# Mutations in a minibinder against a HicA family toxin

The target is a type II toxin-antitoxin system HicA family toxin from Bacteroidota.

Target sequence: MGDLGGPVLTKCWESYLVFKKCRFDRQQGTHHHWKCPDCWRTVTFWGNKKEVPRFHIINNLRNLGVSNGEFNKWVKENCK

Starting binder sequence: SKKEILAKILLAKIEIGIEELEYLYELGKEKKLKEIDIEKMNDIFNRLNDIDDELAKGKSPKKYTKEVDKLVDEAYKLGEKIGKLYNQ

The two are predicted to dock like this:
Amino acid sequence: MGDLGGPVLTKCWESYLVFKKCRFDRQQGTHHHWKCPDCWRTVTFWGNKKEVPRFHIINNLRNLGVSNGEFNKWVKENCK
Amino acid sequence: SKKEILAKILLAKIEIGIEELEYLYELGKEKKLKEIDIEKMNDIFNRLNDIDDELAKGKSPKKYTKEVDKLVDEAYKLGEKIGKLYNQ
């Protein structure tokens, strides 16, 4: 599995983070920071757009230890 | 205060560095960025955000000033590399 299955809506990404038991921590400028139990590093992404930039998704999935394929399956099952 | 001002300057520099990386990723995905460059971008992105977190905890900005300057410089140097590919 190499690539994301398509654009990721911010609401979908936030739903995924909630599914992973993450919680909103703070906002700095346009970036939202979330704390996740599965990751020592803060999950940071551009939270003020309709879609989260691909670079942010790919980097955060890497830090969470989640493959793009696993994430794509979750999106297909949980986001419209 | 002087500490508060320095922290704000450092946070602004961090934001600039992150925005450069986001721009470079979008620009470079059409040109098929090399994996090693993507890894470098990921490392810079992660470290800048780690420092942002340390500042939010109240850590002294003086501790991080040189490192943030270096990371932002590295992002811009990567941008020069990618920009030169357009001129060739």

All structures and effects on binding described here are computed, not measured.

## L to N at position 21

Binder L21, in helix 2, only grazes target F55. Replacing it with N is predicted to be strongly deleterious, and the mutant cannot be placed reliably on the target. So slight a contact hardly explains this; the leucine may also support the binder's own fold.

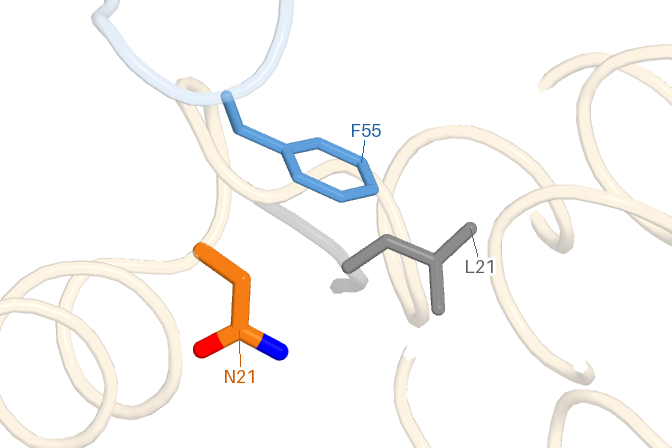
L to N at position 21, overlaid on the parent pose near target F55, with the old side chain gray, the new orange and target residues blue. Dashes in these pictures mark polar contacts in a single prediction; the text follows the consensus of the predictions, so the two can differ.

## D to E at position 52

In helix 4, binder D52 forms a salt bridge with target R26 and rests against H33. The predicted effect of E is negative. E52 instead meets target Q28 and hydrogen-bonds to H31, suggesting that the extra methylene carries the charge away from the arginine.

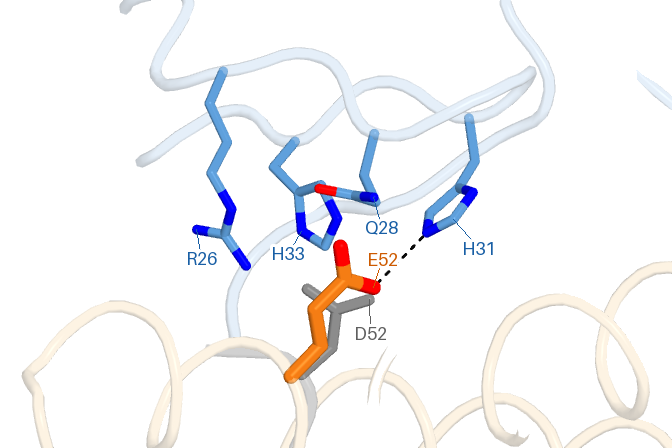
D to E at position 52, with target R26, Q28, H31 and H33.

## N to Q at position 42

Binder N42, in helix 4, lies against target F55. The Q mutant outperforms in silico and becomes the parent sequence. Q42 keeps that contact, reaches target N59 and hydrogen-bonds to R62, although binder E39 loses its salt bridge to that arginine. The longer side chain probably spans this helical patch better.

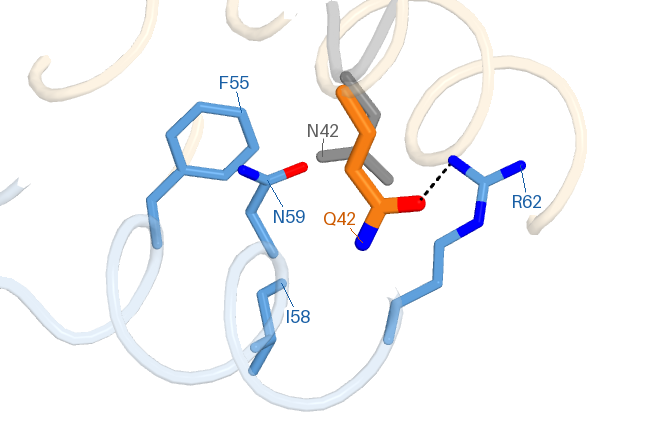
N to Q at position 42, with target F55, I58, N59 and R62.

## E to L at position 15 and Y to E at position 25

Binder E15, in helix 1, hydrogen-bonds to target T30 and H31, while Y25, in helix 2, covers target R54 and F55. Together the mutations are predicted to be strongly deleterious, leaving no dependable binding mode. Lost hydrogen bonds, a charge beside the target's phenyl ring, or both could be responsible.

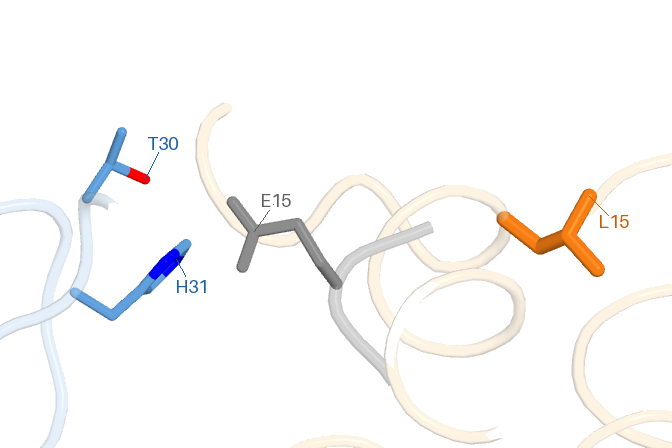
E to L at position 15, overlaid on the parent pose, with target T30 and H31.

## D to H at position 52

Binder D52 holds target R26 through a salt bridge and a backbone hydrogen bond, and touches Q28 and H33. Histidine is predicted to be roughly neutral and is not retained. H52 hydrogen-bonds to target R26 and keeps both other neighbors, so engaging the arginine may matter more than carrying a negative charge.

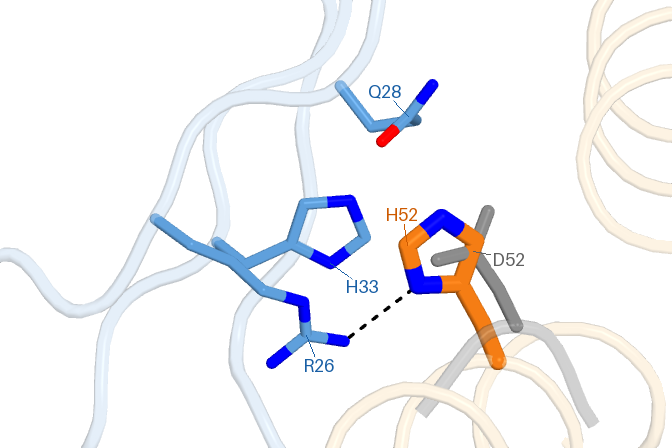
D to H at position 52, with target R26, Q28 and H33.

## E to N at position 15 and F to H at position 45

Binder E15 hydrogen-bonds to target T30 and H31, and F45, in helix 4, sits against target F55, H56 and N59. This mutant underperforms severely in silico, and its placement is uncertain. Asparagine may be too short or histidine too polar, but the effects cannot be separated.

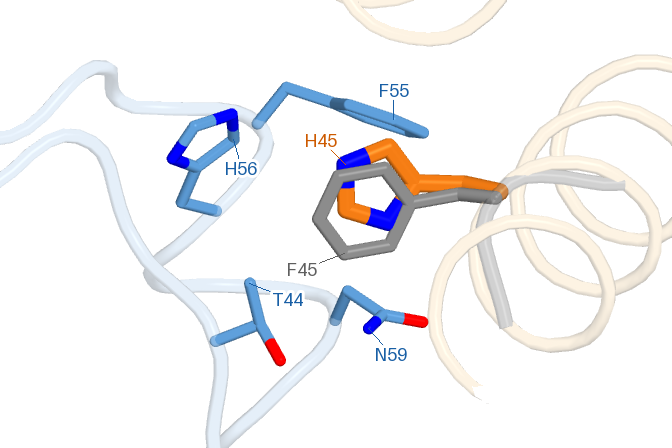
F to H at position 45, overlaid on the parent pose, with target T44, F55, H56 and N59.

## K to Y at position 29 and F to L at position 45

Binder K29, in a loop, has no persistent target contact, whereas F45 touches target F55, H56 and N59. The pair is predicted to be beneficial, and both mutations enter the parent sequence.

L45 preserves the phenylalanine's contacts, Y29 leans on target R54, and binder E26 gains a salt bridge to that arginine. K29 lies near target R54 in the starting design, so relief of charge repulsion may contribute, though neither mutation is tested alone.

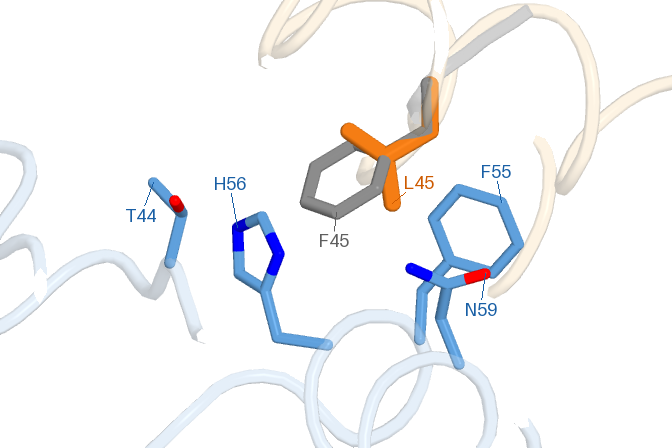
F to L at position 45, with target T44, F55, H56 and N59.

## E to Y at position 15 and E to F at position 22

Binder E15 now hydrogen-bonds to target T30 and touches H31. Binder E22, in helix 2, contacts target W46 and hydrogen-bonds to H56. The predicted effect is strongly negative, with no well-defined complex. Two bulky rings plausibly fit poorly where carboxylates accepted hydrogen bonds.

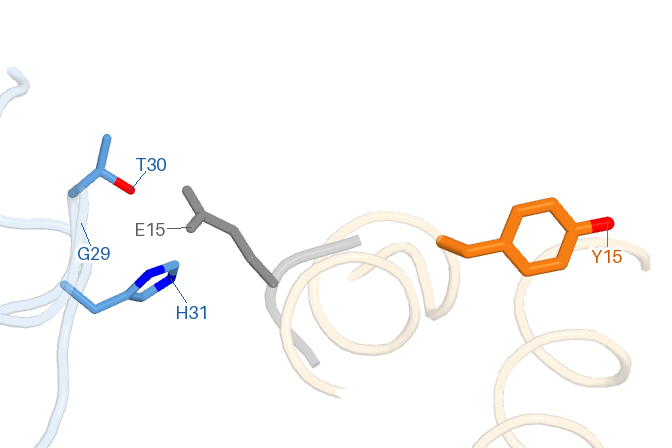
E to Y at position 15, overlaid on the parent pose, with target G29, T30 and H31.

## E to Y at position 15 and N to Q at position 46

Binder E15 engages target T30 and H31, while N46, in helix 4, touches target R41 and hydrogen-bonds to N59 and N63. The mutant underperforms by a wide margin in silico.

Q46 retains the asparagine's partners. Y15 trades the bond to target T30 for one to H33, and binder L11, I18 and L45 each lose a contact. This pattern casts suspicion on the tyrosine without clearing the glutamine.

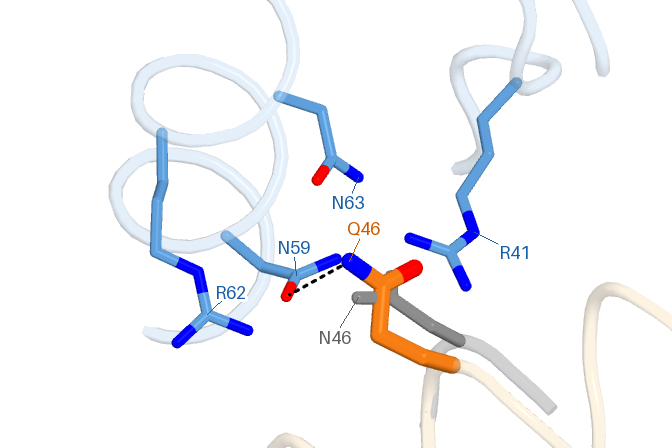
N to Q at position 46, with target R41, N59, R62 and N63.

## E to F at position 22

Binder E22 lies against target W46 and H56, hydrogen-bonding to the latter. Phenylalanine alone is predicted to be highly deleterious. F22 meets target R54 instead, and the binder shifts, separating its L11 and E15 from target Q28, T30 and H31. The glutamate appears to help fix the binder's orientation.

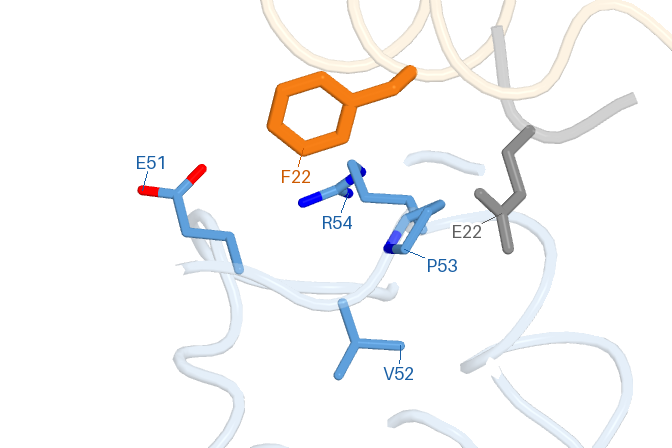
E to F at position 22, with the parent overlaid on the new pose beside target E51, V52, P53 and R54.

## L to A at position 45 and D to E at position 52

Binder L45 contacts target F55, H56 and N59, and D52 engages target R26, Q28 and H33. The combined predicted effect is sharply negative, and no trustworthy arrangement emerges. E52 is already unfavorable in an earlier background, and alanine may compound this by removing hydrophobic surface.

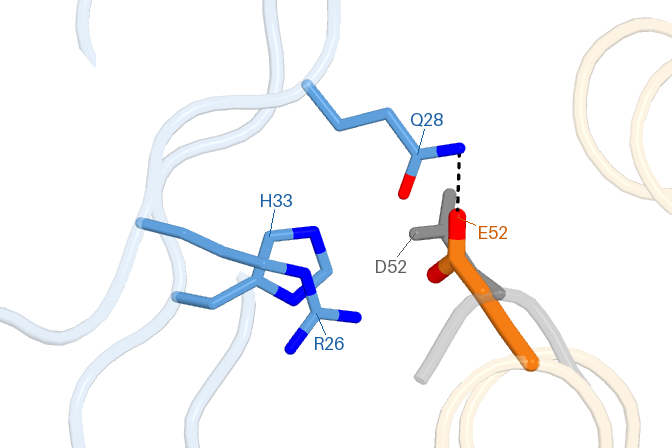
D to E at position 52, with target R26, Q28 and H33.

## D to L at position 43 and D to Y at position 52

Binder D43 and D52, both in helix 4, form salt bridges with target R62 and R26, respectively. Replacing both is predicted to be strongly deleterious. L43 finds no lasting partner, Y52 turns to target Q28 and H31, and binder E22 loses target W46 and H56. Releasing both arginines is a likely cost, with each mutation's share unknown.

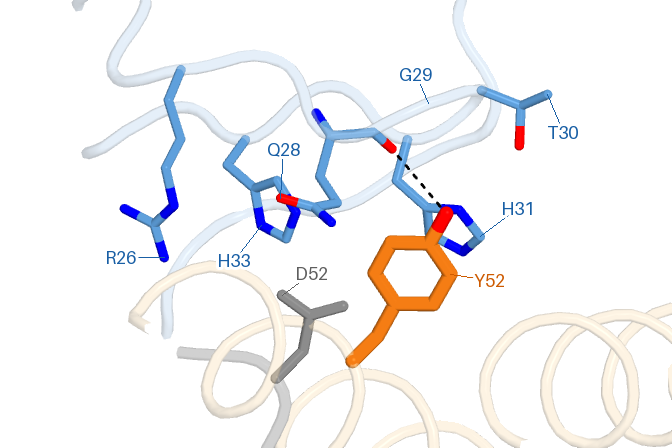
D to Y at position 52, with target R26, Q28, G29, T30, H31 and H33.

## L to A at position 11

Binder L11, in helix 1, rests on target Q28. The alanine mutant greatly underperforms in silico. A11 scarcely reaches the glutamine, and binder I18, L45 and D52 lose contact with target H31, H56 and H33, respectively. The leucine's bulk may brace the wider interface in this pose.

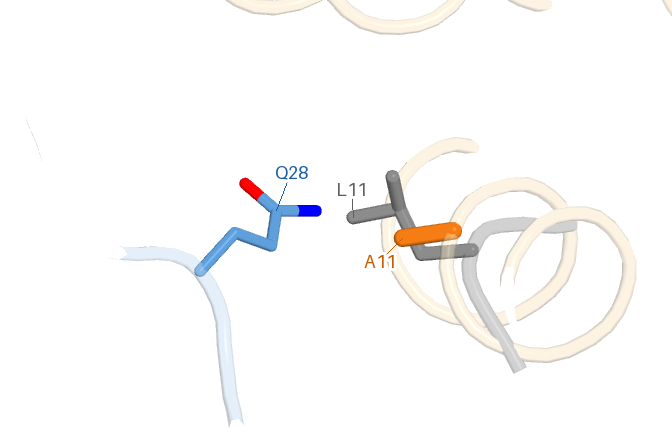
L to A at position 11, with target Q28.

## L to W at position 45 and D to E at position 53

Binder L45 touches target F55, H56 and N59, while D53, in helix 4, pairs with target R26 and hydrogen-bonds to T42. The mutations are predicted to be about neutral together, so the parent sequence stands.

W45 adds contact with target T44. E53 keeps target R26 and gains a salt bridge to K35, but loses T42 and approaches the like-charged D25. Gains and losses may cancel.

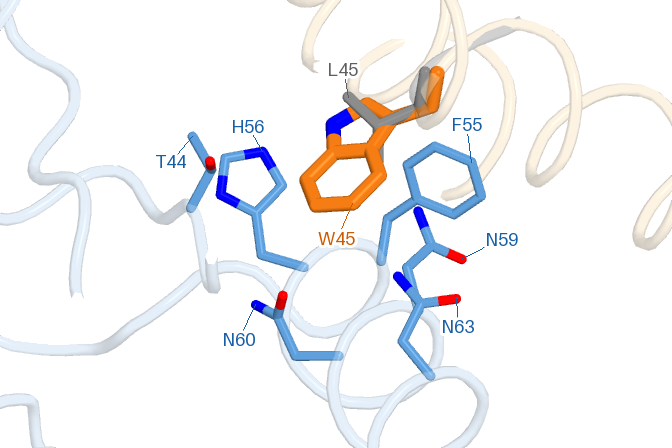
L to W at position 45, with target T44, F55, H56, N59, N60 and N63.

## N to Y at position 46 and D to Q at position 53

Binder N46 hydrogen-bonds to target N59 and N63, and D53 engages target R26 and T42. The predicted effect is large and negative, and the binding mode is unresolved. Tyrosine may crowd a compact polar site, while glutamine cannot form the salt bridge; either might suffice.

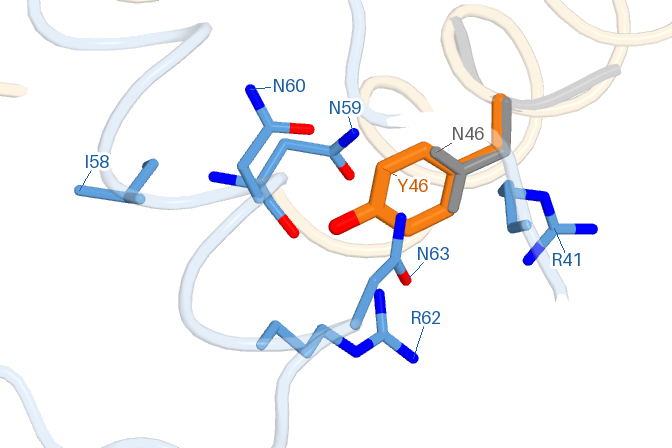
N to Y at position 46, overlaid on the parent pose, with target R41, I58, N59, N60, R62 and N63.

## K to N at position 34 and D to E at position 50

Binder K34, in helix 3, has no stable target contact; D50, in helix 4, forms a salt bridge with target R41. This pair is predicted to be strongly deleterious. Neither new residue holds onto the target. The broken salt bridge is the likelier cause, although N34 could affect the binder's fold.

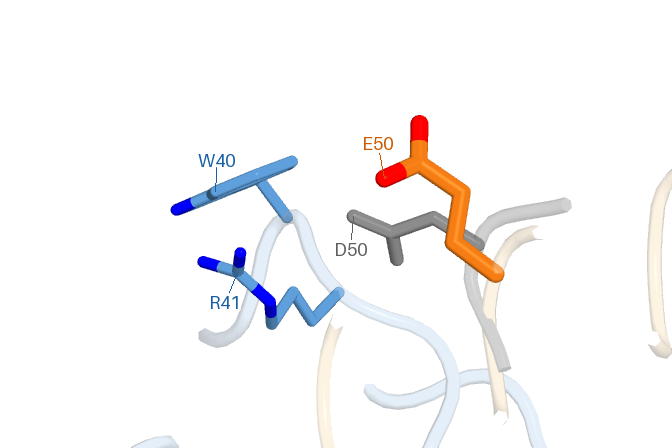
D to E at position 50, with target W40 and R41.

## L to K at position 27 and Q to F at position 42

Binder L27, in helix 2, makes no consistent target contact, while Q42 touches target F55 and N59 and hydrogen-bonds to R62. The mutant greatly outperforms in silico, and both mutations are kept.

F42 spreads across target F55, I58, N59 and R62, whereas K27 has no regular target partner. The binder also shifts: its L10 and K13 meet target H31 and its I14 meets target W46, while its L11 and E15 disengage. Burial of the phenyl ring probably drives the gain, but a contribution from K27 cannot be excluded.

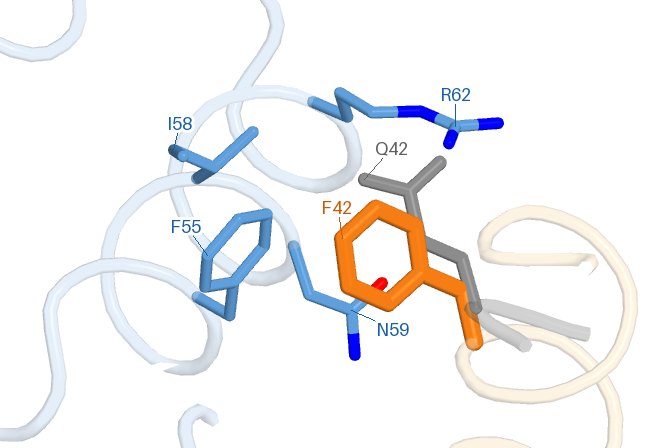
Q to F at position 42, with target F55, I58, N59 and R62.

## The resulting design and the target's preferences

This last mutant is the best design overall, far outperforming the start in silico with a confidently modelled interface. It carries L to K at position 27, K to Y at position 29, N to F at position 42 (by way of Q) and F to L at position 45.

Final binder sequence: SKKEILAKILLAKIEIGIEELEYLYEKGYEKKLKEIDIEKMFDILNRLNDIDDELAKGKSPKKYTKEVDKLVDEAYKLGEKIGKLYNQ

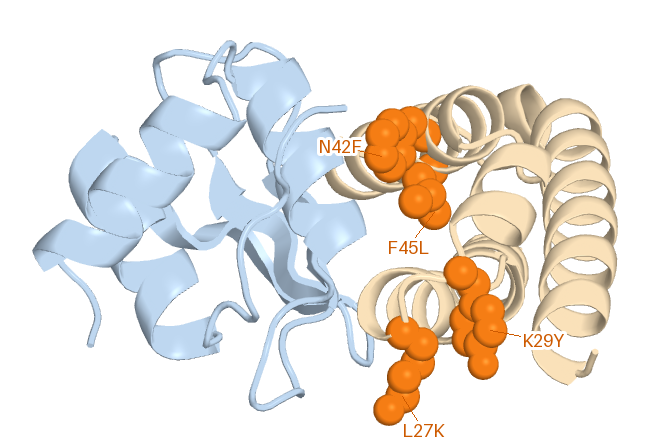
The final complex, with the target pale blue, the binder pale orange and side chains that differ from the start as orange spheres.

The predictions favor hydrophobic cover around target F55, supplied by binder I18, L21, Y25, I38 and an aromatic residue at position 42. Binder position 45 accommodates F, L or W, whereas H and A appear only in unfavorable double mutants. Neither L45 nor Y29 keeps a steady target contact in the final pose, so their roles there are uncertain.

Along helix 4, the predictions favor short polar side chains: N46 for target N59 and N63, D50 for target R41, and D52 and D53 for target R26, with histidine tolerated at position 52. They also favor glutamate at binder position 22, which pairs with target R54 in the final complex, alongside salt bridges from binder E19 to target K49 and binder E39 to target R62.

Before the final shift, a full-sized leucine at binder position 11 is preferred, and every mutant replacing E15 underperforms in silico, though always with a second mutation. The changes to avoid, on these predictions, are polar replacements in the hydrophobic cover, a phenyl ring at binder position 22, and mutations that release target R26 or R41, even one as conservative as D to E.